The target is ribonuclease P protein component 1, a subunit of the enzyme that trims precursor tRNAs. The site is a patch of strands bordered by acidic loops, and the binder is an antibody Fv.

Target sequence: MTDTINMPWISRILHITNSSDPTLEGISGLILNETKKTILIESEGKDLLLAKNIIQFTLDDDDDDEIDGKLVSQRPEDRINKKYRRN

Starting design: VH: QVQLVQSGAEVKKPGASVKVSCKAFGYTFTNYHIHWVRQAPGQGLEWVGWIYAKNGNTRYAQKFQGRVTMTRDTSISTAYMELSRLRSDDTAVYYCARNVGRAGHRGLAYWGQGTMVTVSS VL: DIQMTQSPSSVSASVGDRVTIACQASQSVIIVLNWYQQRPGKAPQLLIYKTSTLHSGVPSRFSGSGSGTDFTLTINSLQPEDFATYYCQQSFRLPQTFGGGTKLEIK

Folding the sequences together gives this model.
Amino acid sequence: MTDTINMPWISRILHITNSSDPTLEGISGLILNETKKTILIESEGKDLLLAKNIIQFTLDDDDDDEIDGKLVSQRPEDRINKKYRRN
Amino acid sequence: QVQLVQSGAEVKKPGASVKVSCKAFGYTFTNYHIHWVRQAPGQGLEWVGWIYAKNGNTRYAQKFQGRVTMTRDTSISTAYMELSRLRSDDTAVYYCARNVGRAGHRGLAYWGQGTMVTVSS
Amino acid sequence: DIQMTQSPSSVSASVGDRVTIACQASQSVIIVLNWYQQRPGKAPQLLIYKTSTLHSGVPSRFSGSGSGTDFTLTINSLQPEDFATYYCQQSFRLPQTFGGGTKLEIK
């Protein structure tokens, strides 16, 4: 079983489950790009630039594998190779 | 185990309002959207809108904007849809439904039994 | 809004037949396409989501395929309980939209 946190994310669908900005909660979109601190998604025909550190989210069908954006504030190539602790 | 139970059938006159309830059982209500889908007699399915139970955020299909209000009461795990200024072409079965998973773009796995709303003079 | 066009609108078939139902979107929904079965007087039941993922408890004789704008539901070796109306639905963009339905009747 491949851990979603260590997979490439571009072209996956992101679903925001929690955010310090409540207007973001429940939003889903297609991941277009990722940087160290951000994820760019296309949602409802518009591009949204999301700060990783304000969201918790799931990818694709992995509802049980919720990702805390604060913990994945690395460049994509570093994130894919990083060992994460699971609580 | 997941179950959605809707309020009973309603008969209304044109110009009135109707409020349909949908009580959720067997899951954490605040983790999911509740969708409302209607079906006129002999017709196909039409998405009315959704509400995210955690924060109450709603999205409505444009044709219902201004006439529909979706709310929820998290203390009793219940969602509501109110449709105002009813017309005869609002006659339909109204379903509430929940997605298979937490994301609102996934399929609708759990459906209420439907609430027939009849609008007649 | 994304228009969903289903074909055929009805089909007559016998138990044991293979049936295919087509669904076409007016613009790309990538793979965010679901299939439902509805029996008269009952709520719809989810068969397939994300184009090809069978919902729990759905028999393996049901399968889905496609991407972009063109999608297919296939029922291999029809059973008596499969005679119902089938709907596709895109859930990629709001408003989510359904096809017009395909009624599958016993020959």

On the target, the strands present I13, H15, S28, L30 and E42, while the loops supply E25, E44, D60, D61 and D63. Binder residues are marked VH or VL and numbered sequentially along each chain; unmarked residues are the target's. Each candidate is made from, and compared with, the best design so far, called the reference. All structures and binding effects here are computed predictions, not experimental measurements.

What does VH H105N, in CDR-H3, do to the starting design?

Prediction: The mutation is predicted to be neutral and is not kept. Histidine rests against I13 and S28, whereas asparagine retains only I13. New contacts elsewhere, including VH Y52 with H15 and VL V32 with L30, may offset the loss.

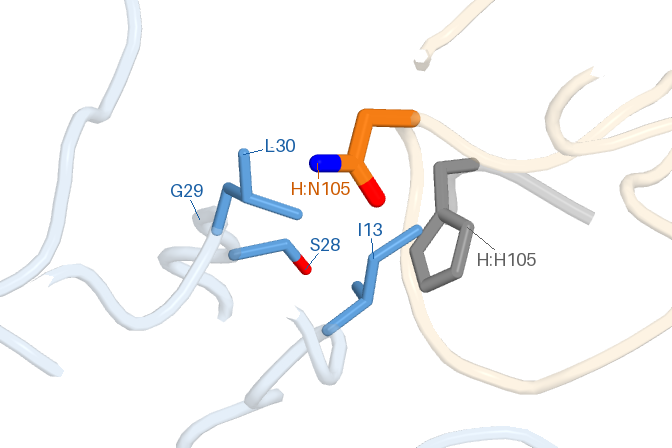
VH H105N is shown with the old side chain in gray, the new one in orange, and target I13, S28, G29 and L30 in blue. Throughout, dashed lines are the polar contacts of just the one model drawn; only those that persist from model to model count as bonds in the text.

How does VL R93N, which removes a charge from CDR-L3, fare?

Prediction: Predicted binding is about the same, so the reference stands. Arginine's salt bridge to E42 gives way to asparagine lying against E44, which suggests that the bridge is dispensable.

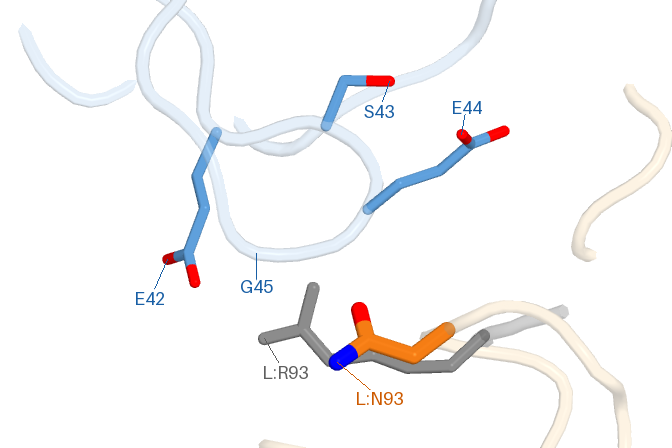
VL R93N appears beside target E42, S43, E44 and G45.

What follows from VH R106L in CDR-H3?

Prediction: Predicted binding is stronger, and this candidate becomes the reference. Arginine forms salt bridges with D61 and D63; leucine instead sits against I13 and D60. Elsewhere, VH Y32 gains a hydrogen bond to D63 and VH Y52 one to H15, while VH R102 loses its backbone hydrogen bond to H15 and its salt bridge to E66. Covering nonpolar I13 with leucine may be worth more than charge pairs that compete with water, although the surrounding changes could also contribute.

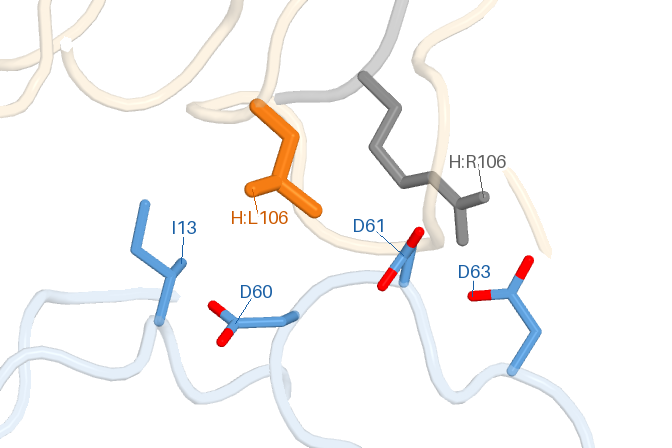
VH R106L is drawn with target I13, D60, D61 and D63.

What is the effect of VL F92L in CDR-L3?

Prediction: This mutation is predicted to be beneficial and is carried forward. Both side chains lean on E42, so that contact alone does not explain the gain. Around E44, VH R59 acquires a salt bridge as hydrogen bonds from VH H105 and the VL L94 backbone disappear. The smaller leucine may let the binder settle differently against this acidic edge.

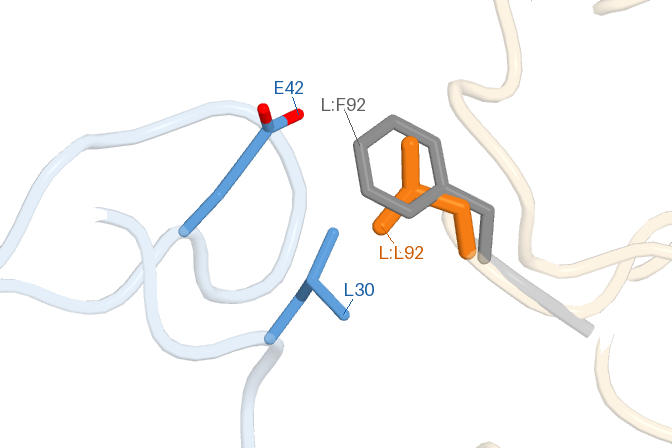
VL F92L is shown near target L30 and E42.

How does VL R93T, a small polar substitution in CDR-L3, compare?

Prediction: Threonine is predicted to be tolerated, without advantage, and arginine stays. Contact with E44 replaces the E42 salt bridge and the contact with G45, much as with asparagine.

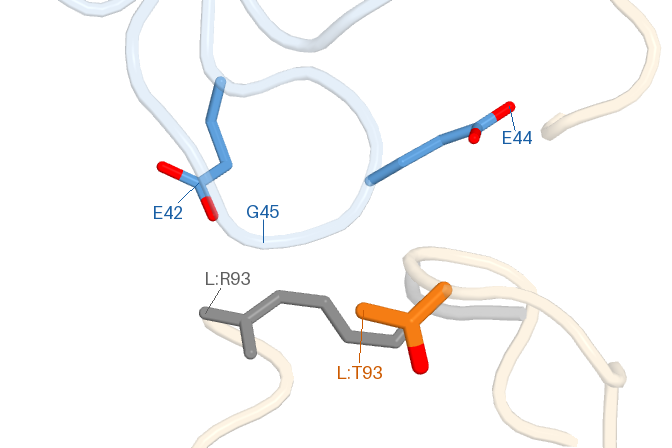
Target E42, E44 and G45 accompany VL R93T.

What happens with the framework mutation VL Y49H?

Prediction: The predicted effect is neutral, leaving the reference unchanged. Tyrosine donates a hydrogen bond to D61, which the shorter histidine only grazes. VH R102 also loses its backbone hydrogen bond to D63. Neither bond appears decisive here.

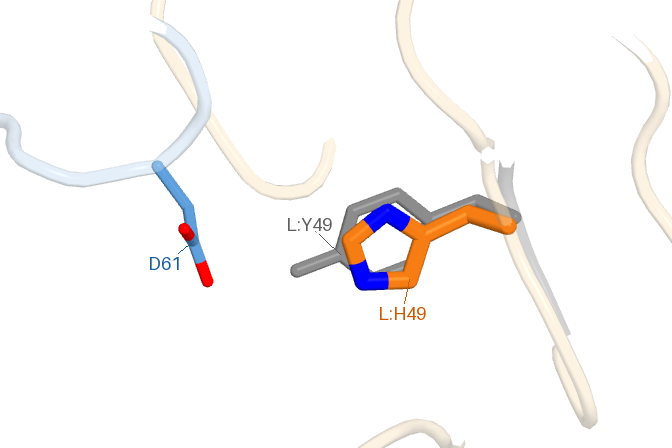
VL Y49H is pictured with target D61.

What does VH G101K, which adds a charged side chain to CDR-H3, do?

Prediction: It is predicted to be deleterious, so glycine is retained. Glycine makes only glancing contact with D60, D61 and D63. Lysine reaches D63 but forms no salt bridge, despite the acidic surroundings. VH R102 regains its bridge to E66, but packing is lost between VH Y32 and D63, VH K54 and E25, and VH L106 and D60. The loop may need glycine's small size or backbone freedom.

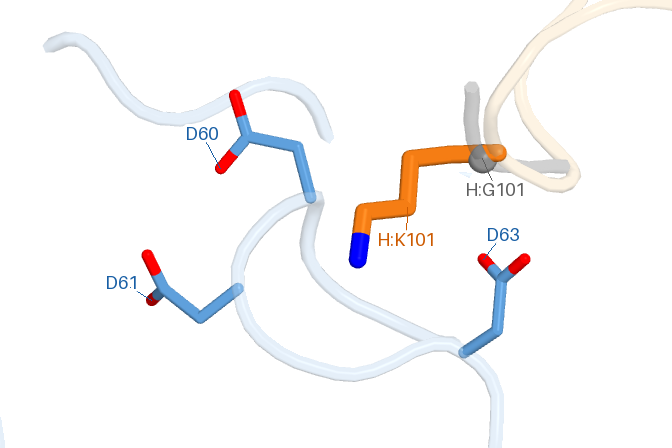
VH G101K is displayed alongside target D60, D61 and D63.

How does an aromatic ring in CDR-L3, through VL R93Y, perform?

Prediction: Binding is predicted to be essentially unchanged, and the candidate is set aside. Tyrosine keeps the G45 contact and adds E44, giving up the E42 salt bridge. With asparagine, threonine and tyrosine all tolerated, this position seems to require neither a charge nor a particular size.

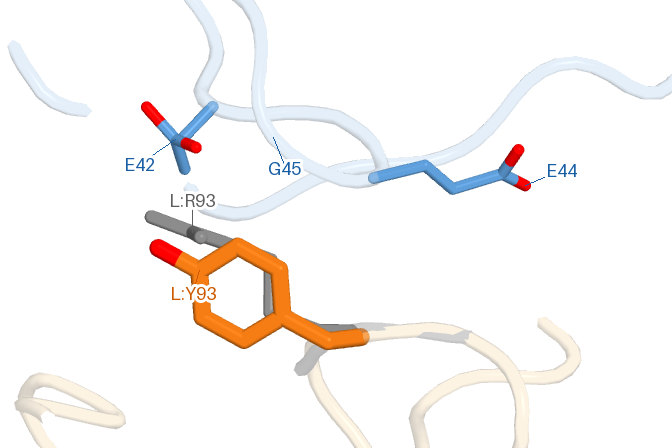
VL R93Y is seen with target E42, E44 and G45.

What comes of adding a hydroxyl to CDR-H3 with VH A103S?

Prediction: Serine is predicted to be neutral and is not adopted. Alanine lightly brushes I13, L14, H15 and S28, while serine makes a hydrogen bond to S28. That bond may only repay the cost of taking the hydroxyl out of water.

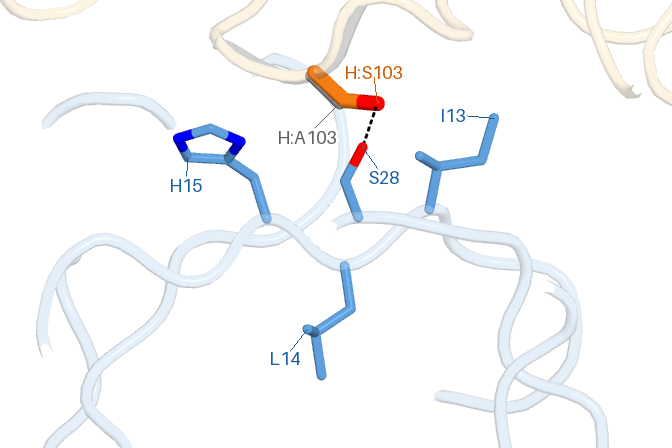
VH A103S is drawn near target I13, L14, H15 and S28.

How does CDR-H3 respond to VH H105P?

Prediction: Proline is predicted to be advantageous and joins the reference. It lies against I13 and S28 just as histidine does, and VH R59 gains packing against E44. Since the local partners are unchanged and asparagine is neutral in the starting design, a plausible inference is that proline's ring holds the loop in a shape suited to the site.

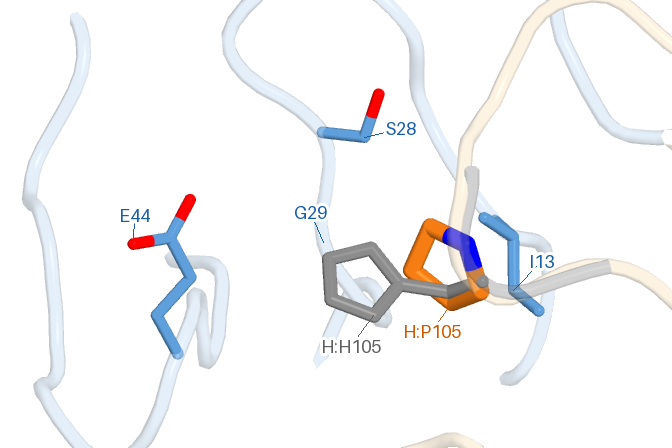
Target I13, S28, G29 and E44 are shown around VH H105P.

What does one more carbon in CDR-H3, from VH V100I, bring?

Prediction: No clear change in binding is predicted, so valine remains. Either residue rests on D61, and the added carbon finds no new partner.

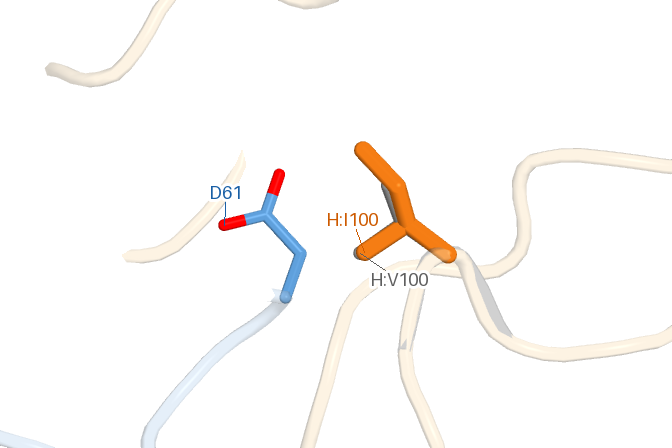
VH V100I appears with target D61.

What is the result of VL I30F in CDR-L1?

Prediction: The larger residue is predicted to be tolerated but does not displace the reference. Isoleucine contacts L30; phenylalanine extends to L32 as well, and VL V32 picks up I13. Broader nonpolar coverage here brings no evident predicted gain.

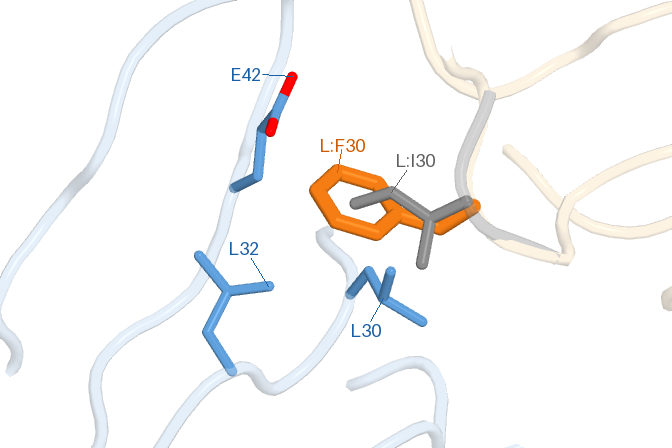
VL I30F is shown next to target L30, L32 and E42.

With proline now beside it in CDR-H3, how does VH L106R fare?

Prediction: Predicted binding is weaker, and leucine stays. Arginine keeps leucine's contacts with I13 and D60, adding a hydrogen bond to the D60 backbone and salt bridges to D61 and D63, while VH V100 loses contact with D61. The richer network may not repay the cost of stripping water from these charges. Leucine is thus favored in both backgrounds.

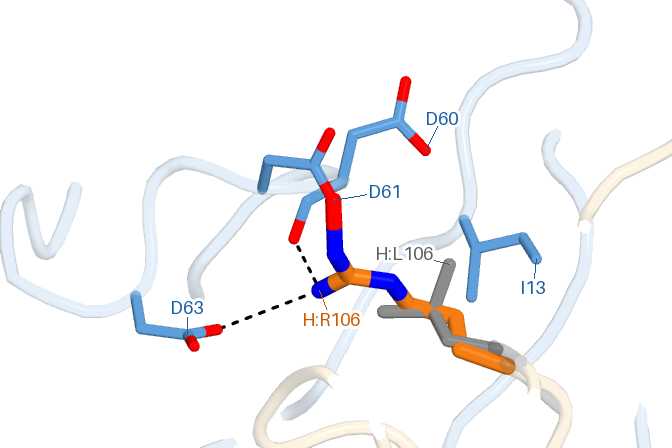
VH L106R is pictured among target I13, D60, D61 and D63.

What does VH H33N do in CDR-H1?

Prediction: It is predicted to be neutral, and the reference keeps histidine. That residue only skims H15, G26 and S28, and asparagine has no lasting contact with the target. VH N55 also loses its hydrogen bond to the E25 backbone, apparently at little cost.

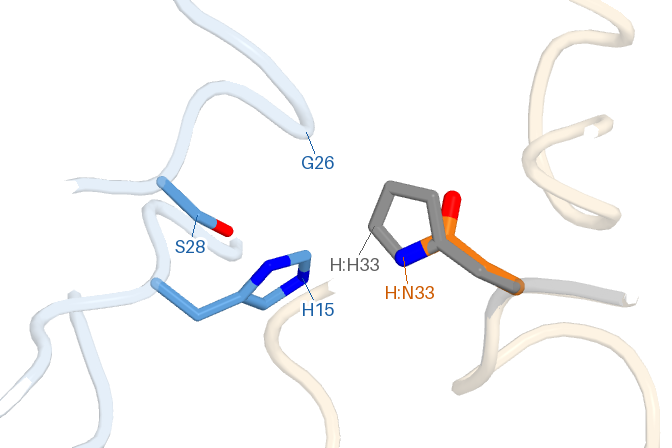
VH H33N is displayed with target H15, G26 and S28.

How does VL V32Y in CDR-L1 compare with the reference?

Prediction: The mutation is predicted to be severely damaging and is dropped. Valine nestles against L30. Tyrosine instead contacts I13 and D60, with hydrogen bonds to D60 and the backbones of S11 and I13. New contacts form around D61, but VH Y32 loses its packing against D63, VH Y52 its hydrogen bond to H15, and VH K54 its packing against E25. Such scattered changes suggest that the bulky ring shifts the whole binder, at a cost its own bonds cannot recover.

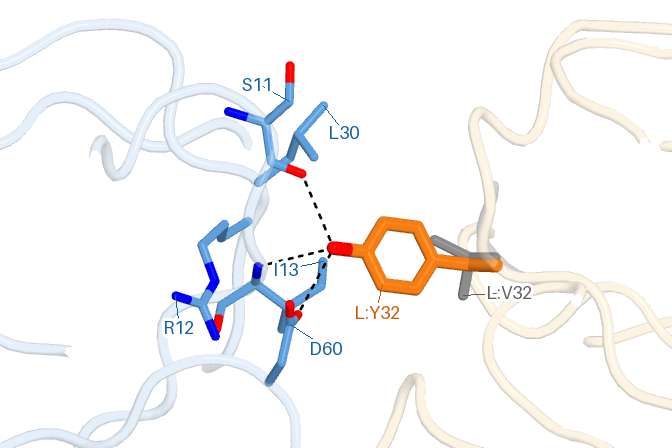
VL V32Y is shown with target S11, R12, I13, L30 and D60, with the old binder superimposed on the new pose.

The best design in the series combines VH H105P, VH R106L and VL F92L. Its predicted binding is far stronger than that of the starting design, and its interface is modelled with confidence.

Final design: VH: QVQLVQSGAEVKKPGASVKVSCKAFGYTFTNYHIHWVRQAPGQGLEWVGWIYAKNGNTRYAQKFQGRVTMTRDTSISTAYMELSRLRSDDTAVYYCARNVGRAGPLGLAYWGQGTMVTVSS VL: DIQMTQSPSSVSASVGDRVTIACQASQSVIIVLNWYQQRPGKAPQLLIYKTSTLHSGVPSRFSGSGSGTDFTLTINSLQPEDFATYYCQQSLRLPQTFGGGTKLEIK

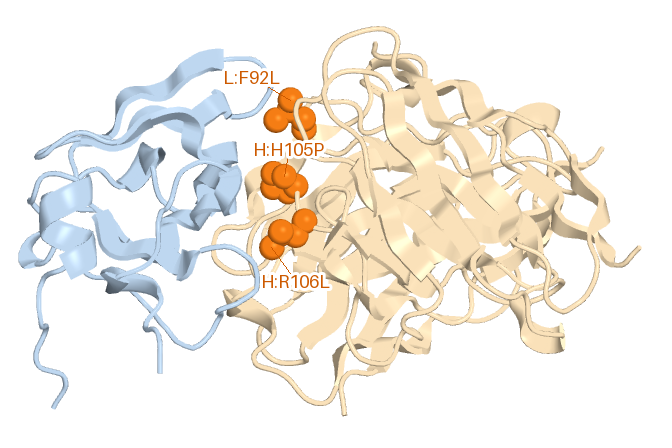
The whole final complex shows the target in pale blue and the binder in pale orange, with side chains that differ from the start as orange spheres.

The predictions favor a binder that covers the strands with compact nonpolar side chains: VH P105 against I13 and S28, VH L106 against I13 and D60, and VL I30, VL I31 and VL V32 around L30. Beside E42, they prefer leucine to phenylalanine at VL position 92.

Polar contacts surround this core in the model. VH Y32 and VH R102 engage D63, VH Y52 bonds to H15, and salt bridges join VH K54 to E25, VH R59 to E44 and VL K50 to D60, though no candidate tests these binder positions directly. VL position 93 accepts varied side chains.

The predictions disfavor lysine in place of VH G101, arginine at VH position 106 and, above all, bulky tyrosine in place of VL V32. Even beside acidic loops, they favor a close fit over simply adding positive charge or hydrogen bonds.